Interviewer: The target is an HTH-like domain-containing protein from Pasteurellaceae: MDNELFKEMKEAIDIASQKHSKKTEVHYQILKNAQKLEGISSEDFCKRLGLSKGYNIEFKNMMRLAKRIENQL

The starting nanobody, numbered sequentially along its chain, is: QVQLQESGGGLVQPGGSLRLSCAASGLLNFISKMSWYRQAPGKERELVATTGSVSGITQYADSVKGRFTISRDNAKNTVSLQMNSLKPEDTAVYYCNLKLFRDGRIYEYWGQGTQVTVSS

Folding the sequences together gives this model.
């Protein structure tokens, strides 16, 4: 898996966390990178980014949204 | 800027095979749909095959089902079209198309096209 991708996502999330917008940034990063995140488990996603297990559901929902957006293209 | 580069066209006999490739450069990590269109002389451009970057769901024109296969390599932002059992009716310029969603907007890009000629 692309370690540079996760490093960049973690940096963006950490910055947003300092500005009290962590959840929104996590959602944005999932949508922005959905192409490369396909096939990755929500558990692995959270583990690699140091996110709490509550974000498993967020990951799954955002990947569904990404596919819905793709279908409208 | 996104750019699309097609390759793999040429002259082939009926029943033969060709593999087209389209590489997208410039933008990565976006929700997108990549498609092949074709346009024969005197006809309108038509959708041949399409695939999504996230879902991997494919769709084909009825005229090519079972003969053509679209595949996508998201790591390379490349889509390929394997064309088997080619017929004279498949003769056309084949265009790569990319639609992508970024920052709430839809962007559409076209390649320059690659000629496929199926003739004896």
């Amino acid at each position: 898996m692309d370690n540079e991708l996760f490093k960049e996502m973690k940096e963006a999330i950490d910055i947003a966390s300092q500005k009290h917008s962590k959840k929104t940034e996590v959602h944005y990063q999932i949508l922005k990178n959905a192409q490369k995140l396909e096939g990755i488990s929500s558990e692995d996603f959270c583990k690699r980014l140091g996110l709490s297990k509550g974000y498993n559901i967020e990951f799954k929902n955002m990947m569904r949204l990404a596919k819905r957006i793709e279908n409208q293209l | 800027q996104v750019q699309l580069q097609e390759s793999g066209g040429g002259l082939v006999q009926p029943g033969g095979s060709l593999r087209l490739s389209c590489a997208a450069s410039g933008l990565l990590n976006f929700i997108s749909k990549m498609s092949w269109y074709r346009q024969a002389p005197g006809k309108e451009r038509e959708l041949v095959a399409t695939t999504g970057s996230v879902s991997g769901i494919t769709q084909y024109a009825d005229s090519v089902k079972g003969r053509f296969t679209i595949s996508r390599d998201n790591a390379k932002n490349t889509v390929s079209l394997q064309m088997n059992s080619l017929k004279p009716e498949d003769t056309a310029v084949y265009y790569c198309n990319l639609k992508l969603f970024r920052d709430g907007r839809i962007y559409e890009y076209w390649g320059q096209g690659t000629q496929v000629t199926v003739s004896s």

All structures and binding changes here are computed predictions, not observations.

What does K33W do in the binder's CDR1?

Designer: Predicted binding is greatly reduced. The binder's Lys33 lies against target Leu73 and hydrogen-bonds to its backbone, whereas the tryptophan variant has no reliable bound arrangement. A rigid ring probably cannot stand in for a flexible chain with a charged tip. Lys33 stays.

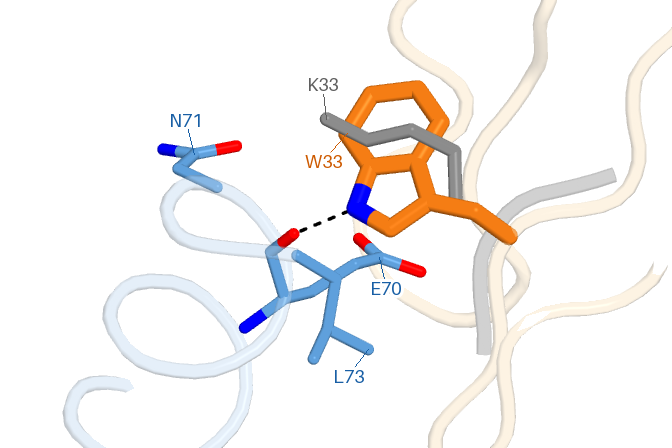
K33W near target Glu70, Asn71 and Leu73, with the old side chain gray, the new one orange and target residues blue. Throughout, dashed lines are the polar contacts of just the one model drawn; the text goes by what most predictions agree on, which may be fewer bonds.

Interviewer: And N29W, in the same loop?

Designer: Predicted binding is essentially unchanged. Asn29 touches and hydrogen-bonds to target Asn33 and Lys36, while tryptophan only grazes target Lys32. Those bonds apparently contribute little, and the starting design remains the parent sequence.

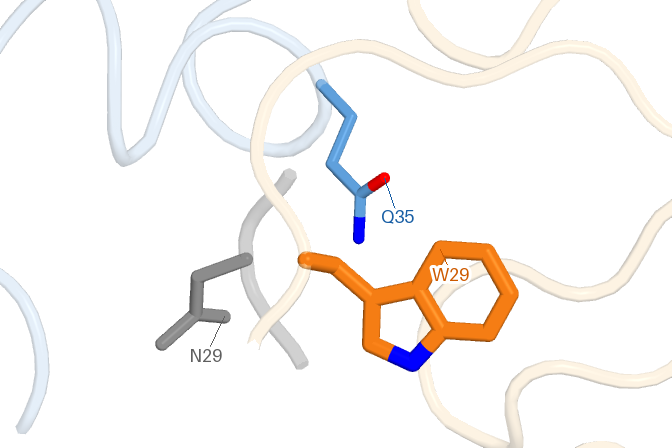
N29W near target Gln35, with the old binder overlaid on the new pose.

Interviewer: How does K33S/K99Q, spanning CDR1 and CDR3, fare?

Designer: It is strongly disfavored by the calculation and is dropped. Both lysines rest against target Leu73, and with shorter, neutral replacements the binder cannot be placed with confidence. Lost reach or lost positive charge could be responsible, but the two changes cannot be separated.

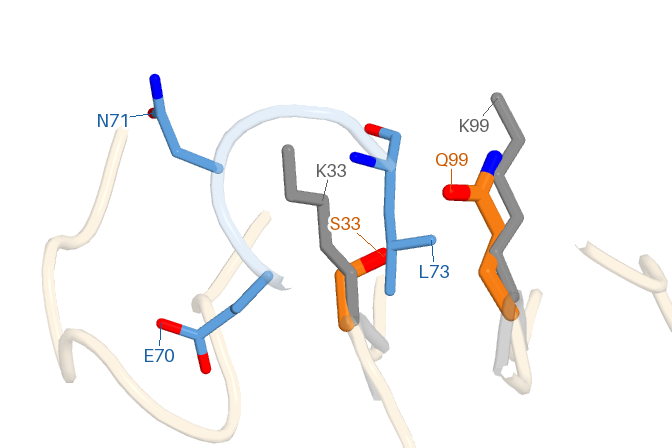
K33S/K99Q overlaid on the earlier pose, near target Glu70, Asn71 and Leu73.

Interviewer: What about K33W/V54W?

Designer: This variant is expected to be a much weaker binder. In the parent sequence, Val54 of CDR2 sits against target Ala34, Gln35 and Lys67, with its backbone bonded to Glu70. The variant has no dependable pose and is discarded. Since K33W does that alone, this says little about tryptophan at position 54.

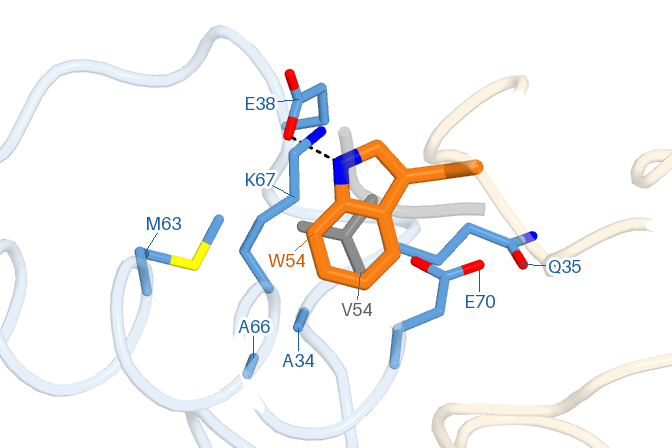
V54W among target Ala34, Gln35, Glu38, Lys67 and Glu70.

Interviewer: What happens with G52K/V54L, both in CDR2?

Designer: Predicted affinity stays about level, so neither is kept. Gly52 hardly reaches target Glu70, whereas lysine lies against it and hydrogen-bonds to target Asn71. Leu54 keeps the backbone bond and trades target Gln35 for Glu38 and Ala66. There seems to be room for these side chains, but their extra contacts bring no net benefit.

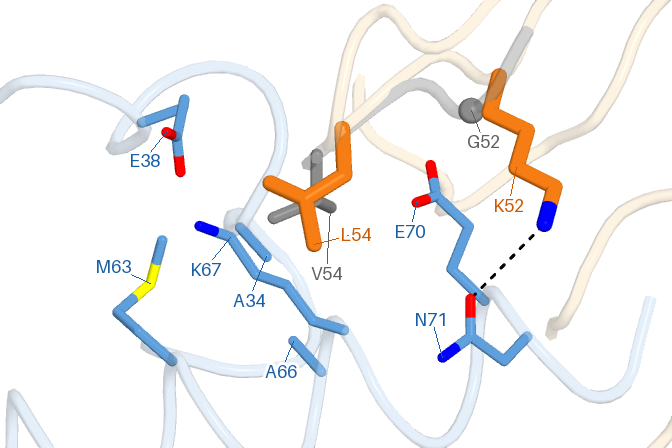
G52K/V54L with target Ala34, Glu38, Ala66, Lys67, Glu70 and Asn71.

Interviewer: And F30S/L100Q, in CDR1 and CDR3?

Designer: Predicted binding is improved, and this becomes the parent sequence. The contacts do not explain why. Ser30 only brushes target Lys32 and Gln35, as phenylalanine does, and Gln100 gives up leucine's faint touch on target Leu73. The binder's Asn29 also loses its bond to target Lys36. Making two little-used hydrophobic side chains polar may suit the loops, though neither change can be credited alone.

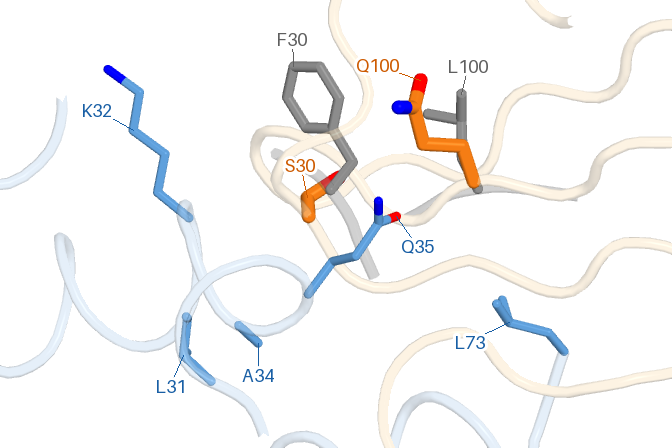
F30S/L100Q with target Leu31, Lys32, Ala34, Gln35 and Leu73.

Interviewer: Where does L28H/V54Y lead?

Designer: The modelled interaction gets much weaker, and the pair is rejected. Tyr54 keeps valine's contacts, adds target Glu38 and Met63, and bonds to the Met63 backbone. In CDR1, however, His28 loses the backbone hydrogen bond that Leu28 makes to target Gln35, and the binder's Arg72 loses its bond to that same glutamine. The cost may lie in releasing Gln35, in accommodating the ring, or in both.

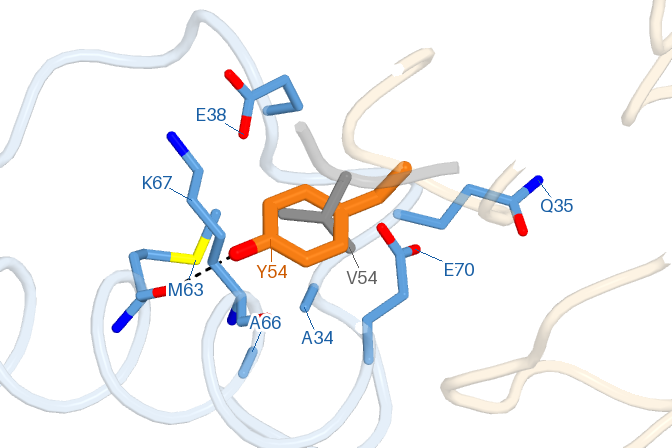
V54Y among target Ala34, Glu38, Met63, Lys67 and Glu70.

Interviewer: What does S55T do in CDR2?

Designer: Predicted affinity increases. Ser55 hydrogen-bonds to target Glu70 through both backbone and side chain. Threonine preserves that arrangement and also nestles against target Lys67 and Glu70. Its extra methyl group plausibly meets the carbon stretches of those long side chains while the hydroxyl still serves the carboxylate. Thr55 is carried forward.

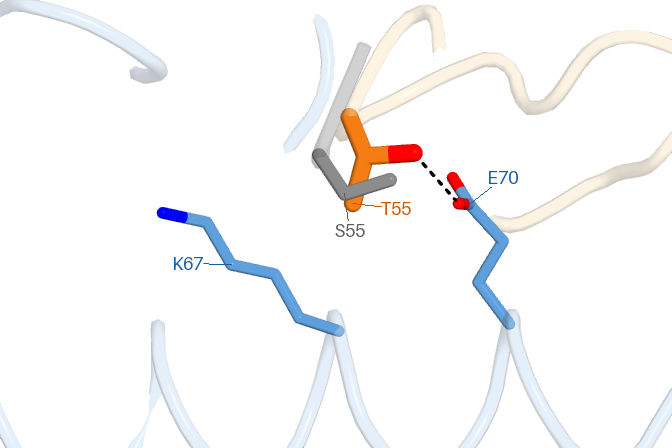
S55T beside target Lys67 and Glu70.

Interviewer: How about S30F/V54I?

Designer: The calculation disfavors it, so the parent sequence stands. The restored Phe30 leans on target Lys32, and Ile54 adds contact with target Glu38, Ala66 and Glu70, while the binder's Lys33 slips off Glu70. The larger residues may shift how the loops sit, or Phe30 may undo part of the earlier gain.

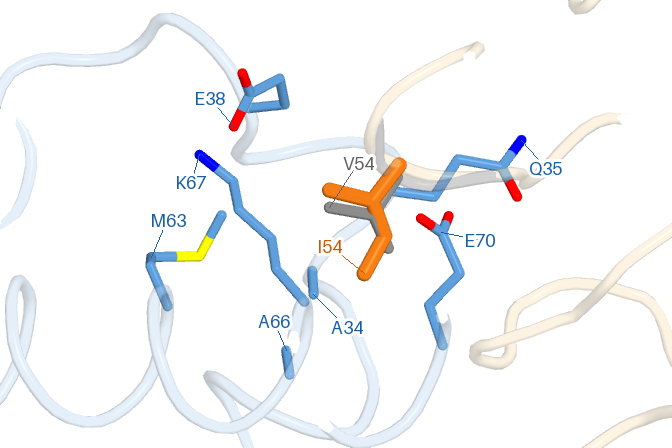
V54I among target Ala34, Glu38, Ala66, Lys67 and Glu70.

Interviewer: What comes of N29Y/T55S?

Designer: The modelled interaction is about as strong as before, and the variant is not adopted. Tyr29 loses asparagine's contact with target Lys36. Ser55 keeps the bonds to target Glu70 without threonine's snug fit, and the binder's Ser53 leaves target Gln35. Meanwhile, Ser30 gains hydrogen bonds to the target backbone at Lys32 and Ala34, plus contact with Asn33, which may offset the losses.

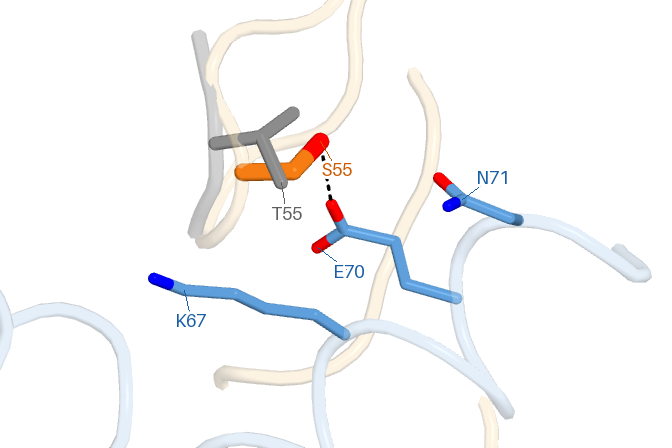
T55S beside target Lys67, Glu70 and Asn71.

Interviewer: And K33N/V54F?

Designer: Predicted affinity decreases sharply, and both changes are dropped. In the parent sequence, Lys33 bonds to the target backbone at Asn71 and Leu73. The shorter asparagine still touches Leu73 but bonds to the Glu70 backbone instead. Phe54 spreads onto target Gln35, Glu38, Ala66 and Glu70, and the binder's Ser53 gains a bond to Glu70. These additions seem unable to replace the lysine, although the ring may carry its own cost.

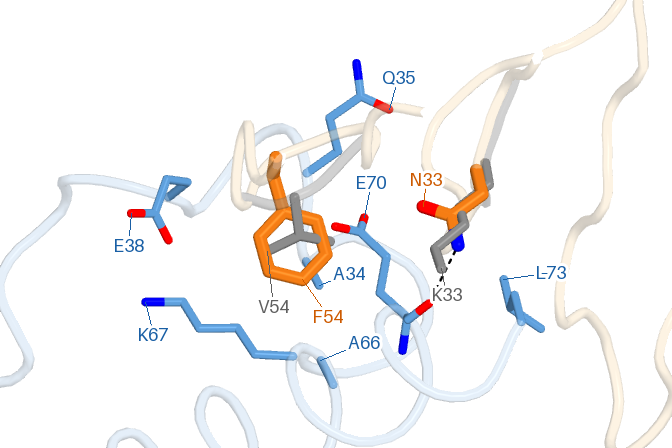
K33N/V54F with target Ala34, Gln35, Glu38, Glu70 and Leu73.

Interviewer: What is the result for G52S/T55Y?

Designer: It is expected to be a weaker binder and is set aside. Ser52 adds a hydrogen bond to target Glu70. Tyr55 reaches target Glu38 and the Met63 backbone, but forfeits threonine's side-chain bond to Glu70. Nearby, Val54 moves from target Lys67 toward Gln35 and Glu38, while the binder's Lys33 and Ser53 lose contact with Glu70 and Gln35, respectively. Tyrosine probably holds its hydroxyl too far out to do threonine's job.

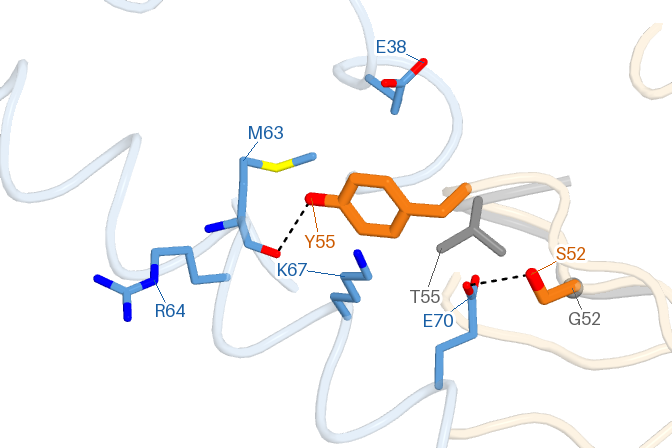
G52S/T55Y with target Glu38, Met63, Arg64, Lys67 and Glu70.

Interviewer: And the combination K33S/T55Y?

Designer: Predicted binding is reduced, leaving the parent sequence in place. Ser33 touches target Leu73 but makes none of lysine's bonds to the target backbone. Tyr55 again exchanges the side-chain bond to target Glu70 for one to the Met63 backbone, with the same shift of Val54. The binder's Ile31 gains contact with target Ala34, apparently too little to compensate.

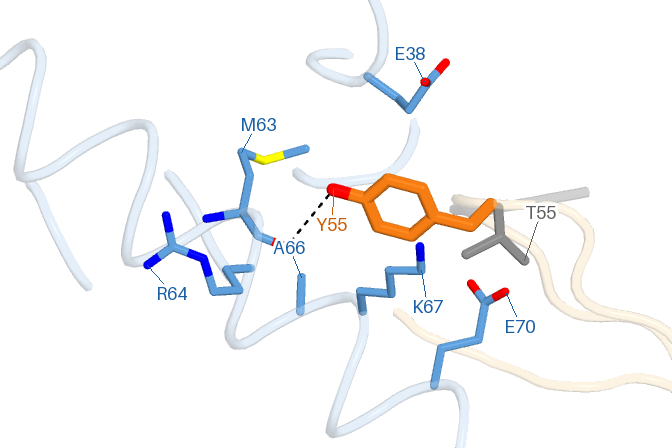
T55Y among target Glu38, Met63, Ala66, Lys67 and Glu70.

Interviewer: How does K33N/K99I turn out?

Designer: It is heavily disfavored by the calculation and goes no further. Both lysines that meet target Leu73 are gone, and no trustworthy pose emerges. Isoleucine might seem a natural partner for leucine, but this result, like K33S/K99Q, suggests that long, positive side chains suit this spot.

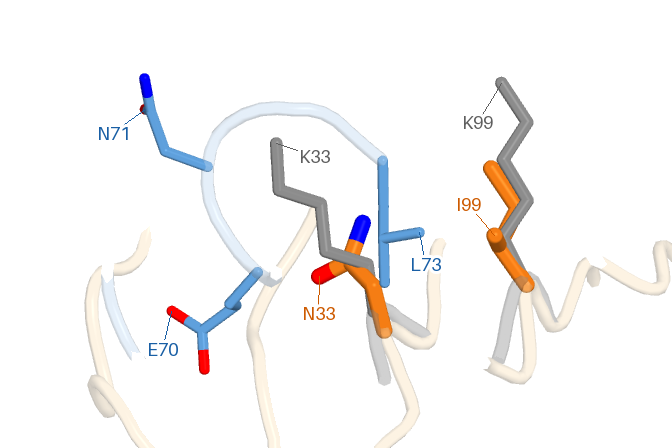
K33N/K99I overlaid on the earlier pose, near target Glu70, Asn71 and Leu73.

Interviewer: What does F101I do in CDR3?

Designer: The modelled interaction gets far weaker, so Phe101 stays. Phenylalanine rests on target Ile69, while isoleucine touches both Ile69 and Leu73, so the list of neighbors does not account for the loss. Because this is a single change, the position clearly matters. A broad, flat ring may cover that hydrophobic surface in a way a smaller, branched chain cannot.

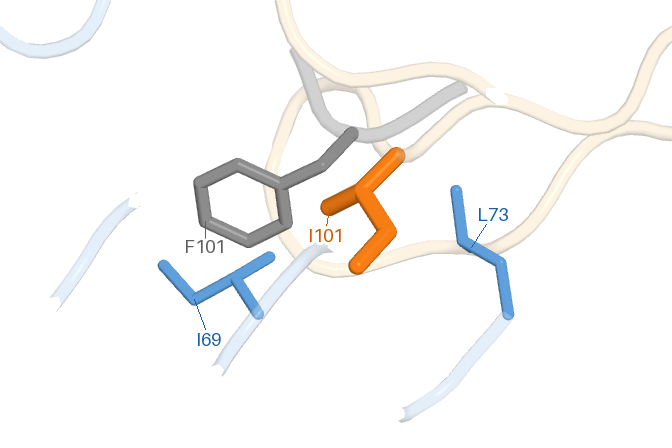
F101I beside target Ile69 and Leu73.

Interviewer: What about S32N/K99R, in CDR1 and CDR3?

Designer: This variant is expected to be a stronger binder and becomes the parent sequence. Locally, little differs: Asn32 skims target Glu70 and Leu73 as serine does, and Arg99 keeps lysine's charge and its contact with Leu73. Elsewhere, Ser30 gains bonds to the target backbone at Lys32 and Ala34 and touches Asn33, while the binder's Asn29 and Lys33 lose contact with target Lys36 and Glu70, respectively. The benefit may come from CDR1 settling differently, but which change drives it is unresolved.

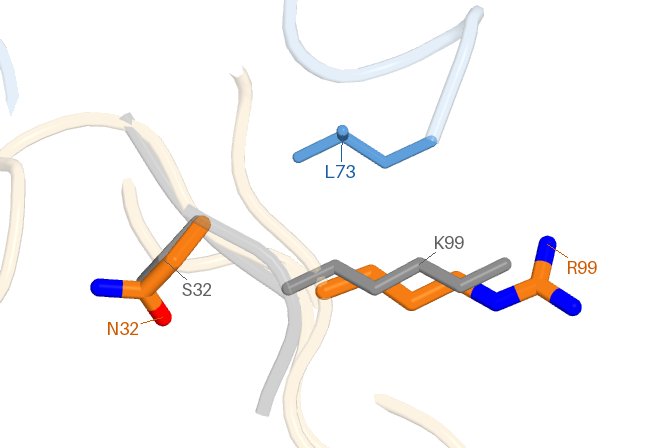
S32N/K99R beside target Leu73.

Interviewer: And I57D, in CDR2?

Designer: Predicted binding is practically unchanged. Neither isoleucine nor aspartate holds a lasting contact with the target, which probably explains why a new charge is tolerated. The binder's Ser30 fits less closely against target Lys32, at no evident cost. Ile57 is retained.

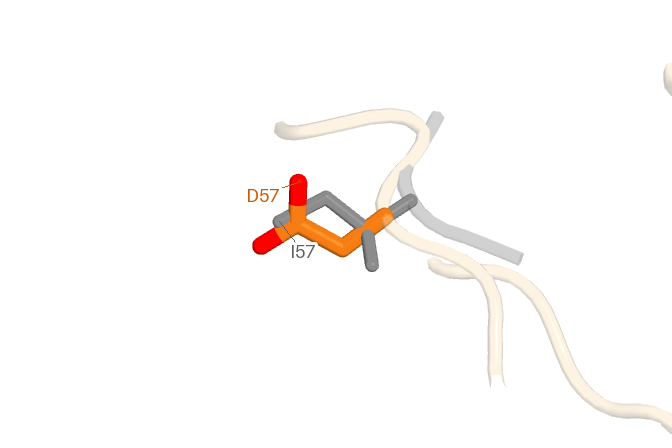
I57D, with no target residue near enough to be drawn.

Interviewer: Which design comes out best overall?

Designer: The one carrying F30S/S32N/S55T/K99R/L100Q. Its predicted binding is greatly improved over the start, with moderate confidence in the modelled interface. Its sequence is: QVQLQESGGGLVQPGGSLRLSCAASGLLNSINKMSWYRQAPGKERELVATTGSVTGITQYADSVKGRFTISRDNAKNTVSLQMNSLKPEDTAVYYCNLRQFRDGRIYEYWGQGTQVTVSS

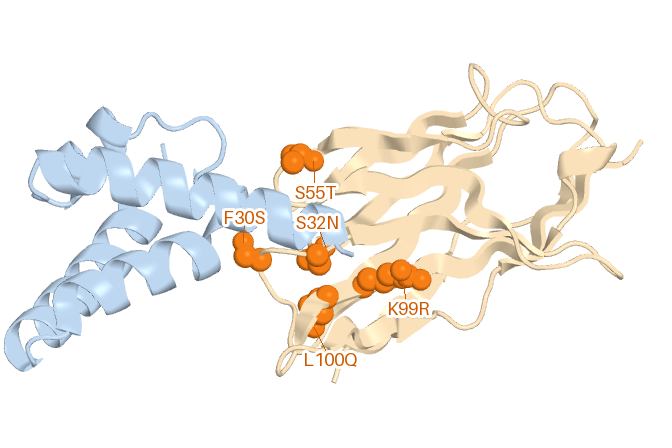
The whole final complex, with the target pale blue, the binder pale orange and side chains that differ from the start as orange spheres.

Interviewer: What does this target want from a binder?

Designer: Around target Leu73, the predictions favor long, positive side chains: lysine at binder position 33 to bond with the backbone, and arginine or lysine at 99. Beside them they favor an aromatic Phe101 on target Ile69, with the binder's Ile31 and Ile106, neither of them varied, completing the hydrophobic contact.

At target Glu70, they favor hydrogen bonds from the backbone of binder residues 53 to 55 and a short hydroxyl side chain at 55, preferably threonine. Along target Lys32 to Gln35, a small, polar Ser30 bonds to the backbone, while the binder's framework Asn74 holds Gln35. Binder positions 29 and 57 look more forgiving.

The predictions argue against replacing Lys33, exchanging Phe101 for isoleucine, or putting aromatic rings at 54 or 55, although those rings appear only alongside other changes. At 54 they favor keeping a modest aliphatic side chain such as valine, since no variant that touches more of the target from there improves predicted binding.